# Reading a minibinder's interface with a Sesamum gag domain protein

An arginine on one target helix meets four residues of the starting binder, three of them acidic. The target is a retrotransposon gag domain-containing protein from Sesamum, and its partner is an 86-residue minibinder. All structures and binding effects here are computed rather than measured.

Target sequence: MNYRTPAITEYNGTTDPVEHLAHFGNAALLHRYTDSIKCRVFVTTFARAAQQWFNQLPARAIGSFQEFRSLFLYQFASSRKLRKTELSLFVVRQKDNEPLKEYLQRFNADALEVPSATQEVKVSAFTQGLLDGDFFKSLAKKPVSKFDVLLARAAKYINMEDAQQERRKVEGKRGRTRRKKPPLRSPRLNSRKGKLPIRG

Starting binder: GIRDQIEALRRIIRFYRNKNPGLARLLRKQVRKLERWMEENGTDSITEDDFFDLIEEVLEESDPTEEDSFMFMDGMMAMINEFFGF

That arginine, target R69, faces binder helix 3. Helix 1 lies against target L87, F90 and Q128, while helix 4 touches target V18, A22 and V91. Each candidate carries one binder mutation and is compared with the parent sequence, the best design so far.

## 1. F15->T

Is the F15->T candidate predicted to bind more tightly than the parent sequence?

Result: No, predicted binding is weaker. In helix 1, F15 rests against target F90, E120, V121 and S124, whereas the threonine candidate cannot be placed reliably on the target. A small polar side chain probably cannot fill the space the ring occupies. F15 stays.

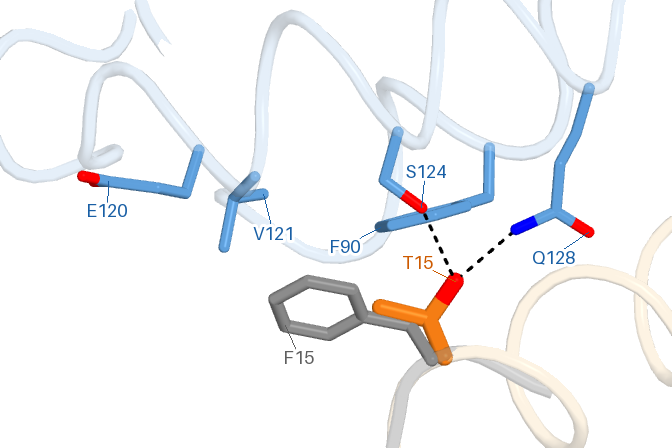
F15->T beside target F90, E120, V121 and S124, with the old side chain gray, the new one orange and target residues blue. Here and below, any dashes link polar atoms that lie close in one sampled model; the text counts only contacts that most of the models share.

## 2. M77->K

Does M77->K weaken or strengthen the binder's modelled grip?

Result: It weakens the modelled grip. M77 in helix 4 lies against target V18, E19 and A22, and with lysine no dependable arrangement emerges. Although target E19 offers an opposite charge, burying lysine beside valine and alanine is probably too costly. M77 stays.

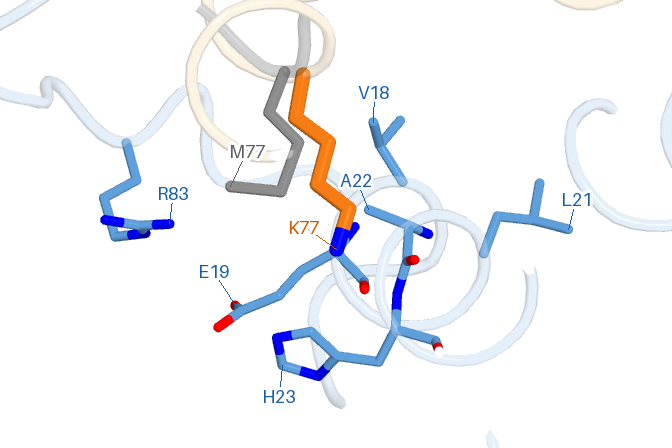
M77->K, laid onto the earlier design's pose, near target V18, E19 and A22.

## 3. M79->F

Is the M79->F candidate a weaker or stronger partner for the target?

Result: Weaker, the prediction suggests. M79 in helix 4 only grazes target V91, yet phenylalanine leaves the binder's placement uncertain. So slight a contact does not explain the result, though a rigid ring might disturb the binder's own packing. M79 stays.

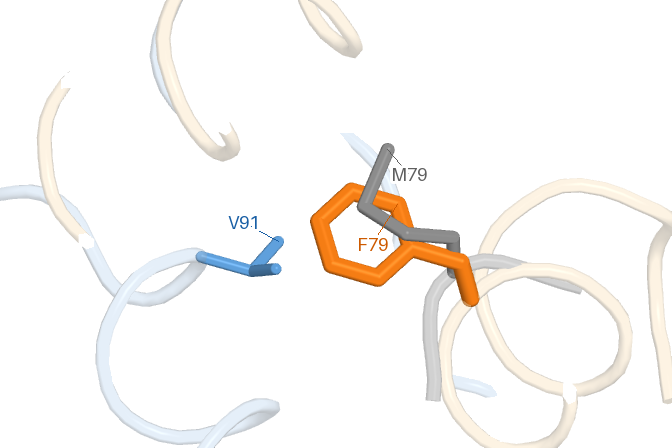
M79->F near target V91.

## 4. E82->R

Does E82->R reduce binding to the target?

Result: Yes, it reduces predicted binding. E82 in helix 4 touches target V91, and the arginine candidate yields no trustworthy complex. This stretch of the target is rich in basic residues, so reversing the charge may introduce repulsion. E82 stays.

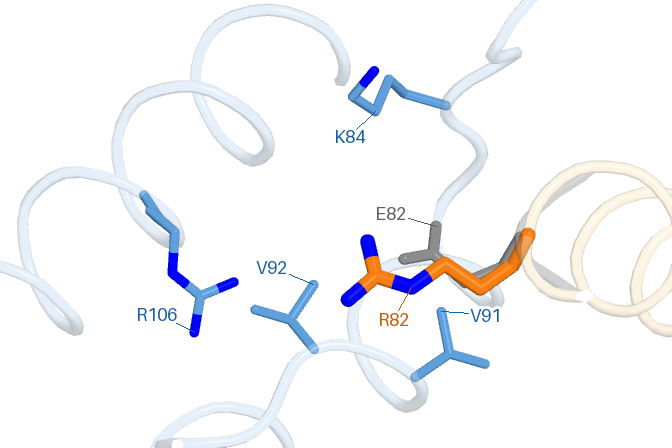
E82->R with target K84, V91, V92 and R106.

## 5. F83->Y

Is F83->Y harmful or helpful to the complex?

Result: Neither; it is predicted to be roughly neutral. Both rings sit against target V91 from the end of helix 4. The added hydroxyl seems to be tolerated without finding a partner, and the parent sequence keeps F83.

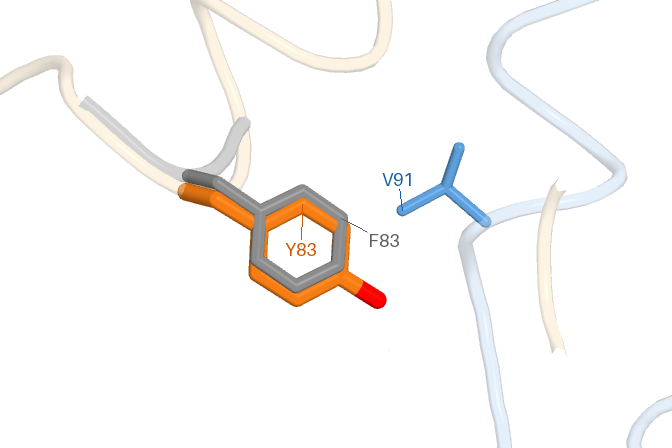
F83->Y beside target V91.

## 6. D49->S

How does D49->S affect the bound state?

Result: The modelled bound state is greatly stabilised. D49 in helix 3 touches target Q66, hydrogen-bonds to target S70, and makes both a salt bridge and a backbone hydrogen bond with target R69. Serine keeps the two hydrogen bonds and gives up the packing and the bridge.

Those losses do not explain a gain. One possibility is that a small neutral residue eases charge crowding on this acidic helix, where binder D53 and E56 already pair with the same arginine. S49 joins the parent sequence.

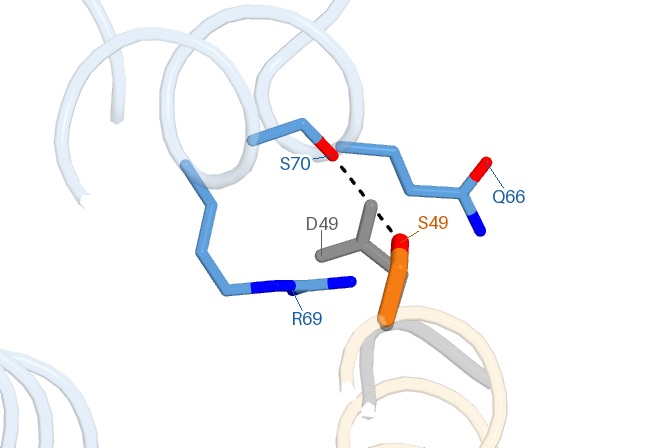
D49->S with target Q66, R69 and S70.

## 7. I12->M

Does the I12->M candidate bind more tightly than the parent sequence?

Result: Yes, it is predicted to bind far more tightly. Both side chains reach from helix 1 to target L87 and F90, but flexible, unbranched methionine may fit them better. The gain comes despite the loss of binder D4's salt bridge to target R93, binder M73's contact with target N26, and binder N81's hydrogen bond to the backbone of target R83. M12 is carried forward alongside S49.

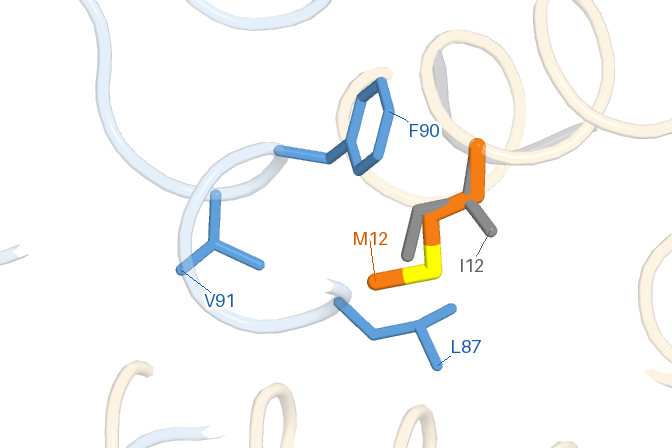
I12->M beside target L87, F90 and V91.

## 8. D74->Q

Does D74->Q weaken or strengthen the binder's grip?

Result: Neither; the computed grip is essentially unchanged. In the current parent sequence, D74 in helix 4 forms a salt bridge with target R83 and rests on target T85. Glutamine only brushes target T85 and L87, and binder F70 loses contact with target N26. The bridge therefore seems to add little net benefit. D74 stays.

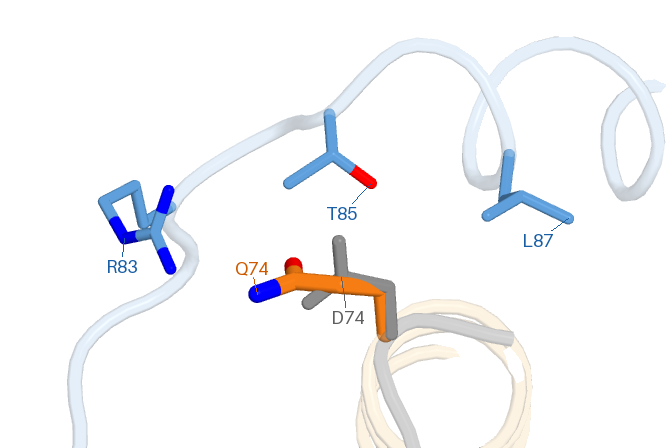
D74->Q with target R83, T85 and L87.

## 9. Y16->F

Does Y16->F make the binder a weaker or stronger partner?

Result: Weaker, according to the prediction. Y16 in helix 1 hydrogen-bonds to target E86 while lying against target L87 and F90. Phenylalanine lacks the hydroxyl and retains only the L87 contact. The hydrogen bond probably helps both directly and by positioning the ring. Y16 stays.

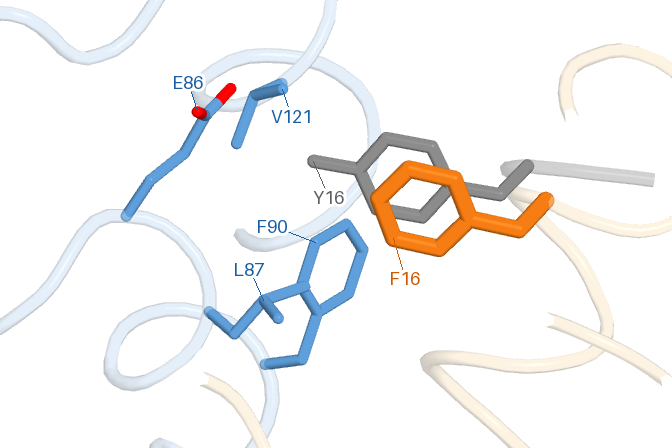
Y16->F near target E86, L87 and F90.

## 10. E82->L

Does E82->L reduce binding to the target?

Result: Yes, predicted binding falls sharply. Leucine touches target V91 just as glutamate does, but other contacts shift. Binder N81 leaves target L82 for target V18 and forms hydrogen bonds to target D16 and the backbone of target K81. Binder D50 loses its hydrogen bond to target Q66, and binder D63 its salt bridge to target R32.

Since arginine and leucine both fare worse, the negative charge may help seat helix 4 beside a basic region. E82 stays.

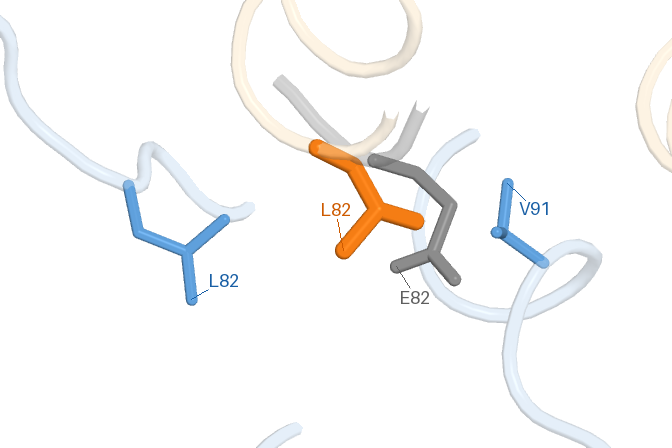
E82->L with target L82 and V91.

## 11. A8->V

Is A8->V harmful or helpful to the complex?

Result: Harmful, in the modelled complex. Either residue contacts target V91 from helix 1. With valine, binder D4 regains its salt bridge to target R93, while binder F70 parts from target N26. These contacts give no clear cause, but branched valine may be too bulky here, and it favors helices less than alanine does. A8 stays.

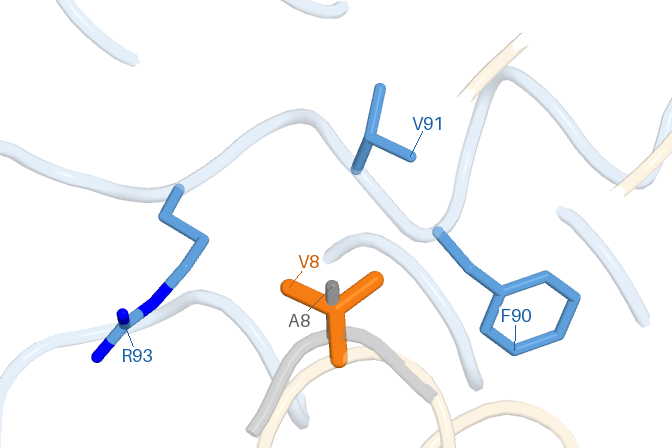
A8->V beside target F90, V91 and R93.

## 12. D53->E

What is the impact of D53->E on the bound state?

Result: Its predicted stability is about the same. The longer acid in helix 3 keeps the salt bridge with target R69 but loses the hydrogen bond and packing with target Q66. Binder S49 shifts its hydrogen bond to that glutamine's backbone, binder E48 gains contact with target L73, and binder F70 leaves target N26. Charge seems to matter more than length here. D53 stays.

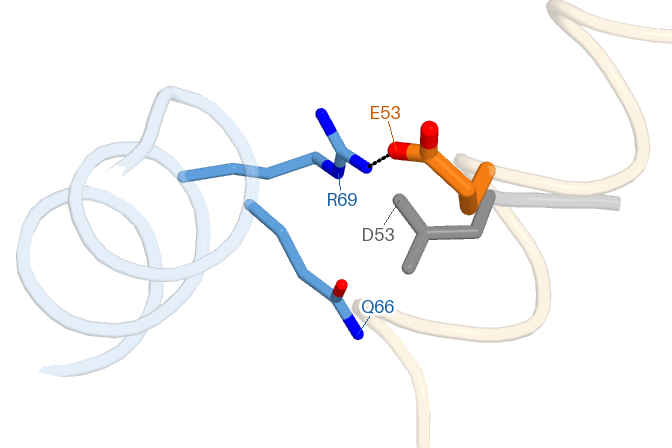
D53->E with target Q66 and R69.

## 13. L59->A

Does the L59->A candidate bind more tightly than the parent sequence?

Result: No, predicted binding is essentially unchanged. Alanine still reaches target L29 from helix 3, suggesting that leucine's bulk is dispensable. Elsewhere, binder D50 loses its hydrogen bond to target Q66, and binder R11 no longer sits near the like charge of target R93, changes that may offset each other. L59 stays.

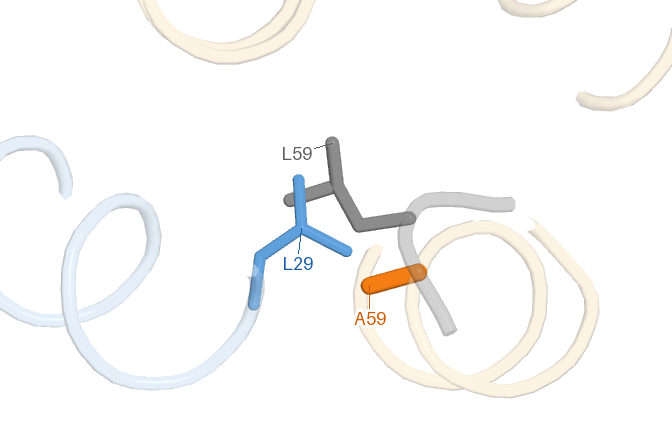
L59->A beside target L29.

## 14. D50->H

Does D50->H loosen or tighten the binder's hold on the target?

Result: Neither; the expected hold is much the same. D50 in helix 3 hydrogen-bonds to target Q66, which histidine scarcely reaches. Binder F86 meanwhile gains contact with target L82. The hydrogen bond appears to be minor or easily compensated. D50 stays.

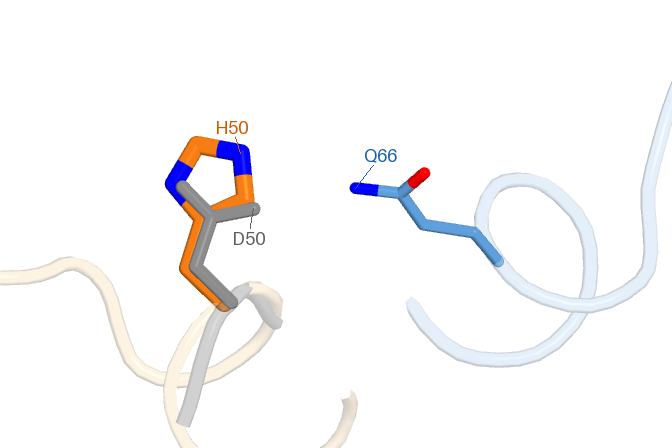
D50->H near target Q66.

## 15. R11->K

Is the R11->K candidate a weaker or stronger partner for the target?

Result: Weaker, as modelled. From helix 1, both residues lie against target F90 and Q128 and make a backbone hydrogen bond with the latter. Lysine avoids the like charge of target R93 but loses arginine's hydrogen bond to the backbone of target F90. Binder D50 also loses its bond to target Q66, and binder F52 its contact with target L21.

Arginine's longer reach and broad hydrogen-bonding tip probably supply something that positive charge alone cannot. R11 stays.

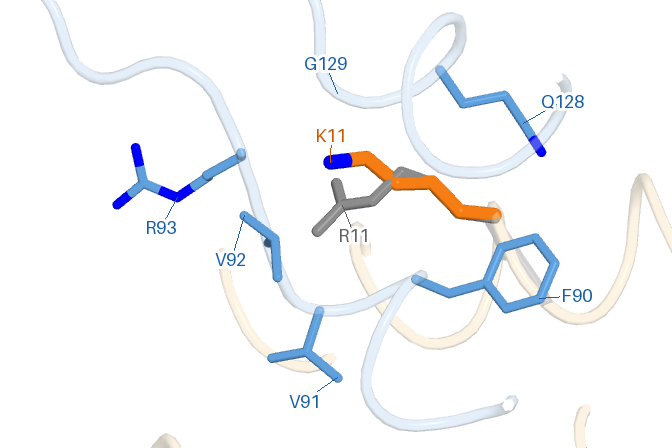
R11->K with target F90, R93 and Q128.

## 16. E48->V

Does E48->V reduce binding to the target?

Result: No, it increases predicted binding. This helix 3 position trades a salt bridge with target R80 for nonpolar contact with target L73. Binder F86 also reaches that leucine, and binder I80 gains a backbone hydrogen bond with target R80. Binder S49 moves its hydrogen bond with target Q66 to that residue's backbone, while binder P64 leaves target L29.

A small hydrophobic cluster around target L73 plausibly outweighs the lost charge pair. V48 is carried forward.

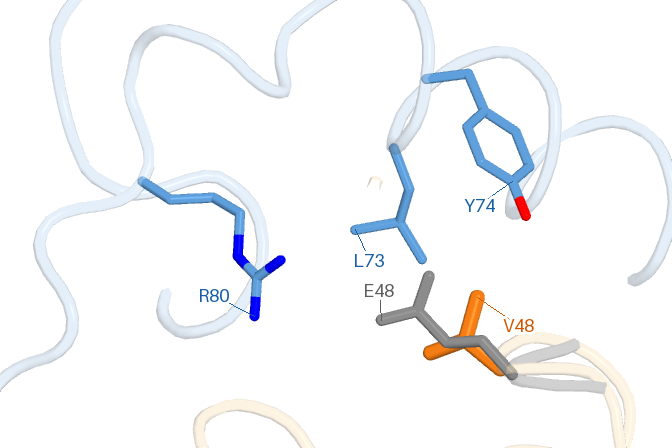
E48->V beside target L73, Y74 and R80.

## The best-ranked design

Candidate 16, which combines I12->M, E48->V and D49->S, is the best overall and is predicted to bind far better than the starting binder. Its interface is modelled with confidence.

Final sequence: GIRDQIEALRRMIRFYRNKNPGLARLLRKQVRKLERWMEENGTDSITVSDFFDLIEEVLEESDPTEEDSFMFMDGMMAMINEFFGF

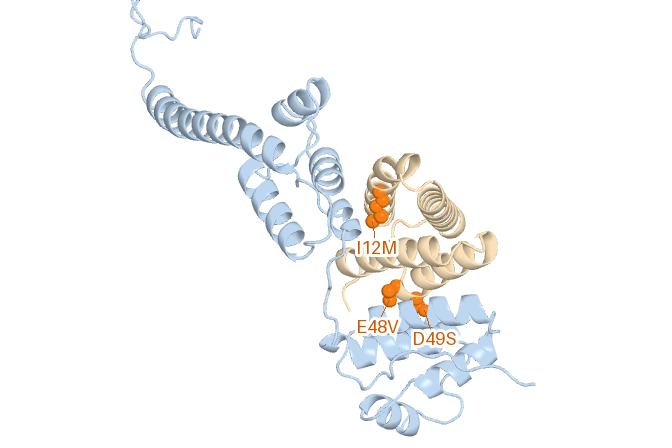
The whole final complex, with the target pale blue, the binder pale orange and the side chains that differ from the start as orange spheres.

## What this target wants from a binder

On helix 1, the predictions favor a close fit around target L87, F90 and V91: small alanine at binder position 8, flexible methionine at 12 and a large aromatic ring at 15. They also favor arginine at 11 and tyrosine at 16, which hydrogen-bond to the backbone of target F90 and to target E86, respectively.

On helix 3, they favor nonpolar valine at 48 against target L73, and small, neutral serine at 49 beside target R69. Acids at binder positions 53 and 56 pair with that arginine, and either acid serves at 53. On helix 4, they favor methionine at 77 and 79 and glutamate at 82. The mutations tried at binder positions 50, 59, 74 and 83 make little predicted difference.

The predictions argue against a small polar residue at binder position 15, valine at 8, phenylalanine at 79, lysine at 77, or loss of the acid at 82. Even conservative mutations at 11 and 16 are disfavored. Salt bridges alone are a poor guide, since predicted binding improves when those at 48 and 49 are given up.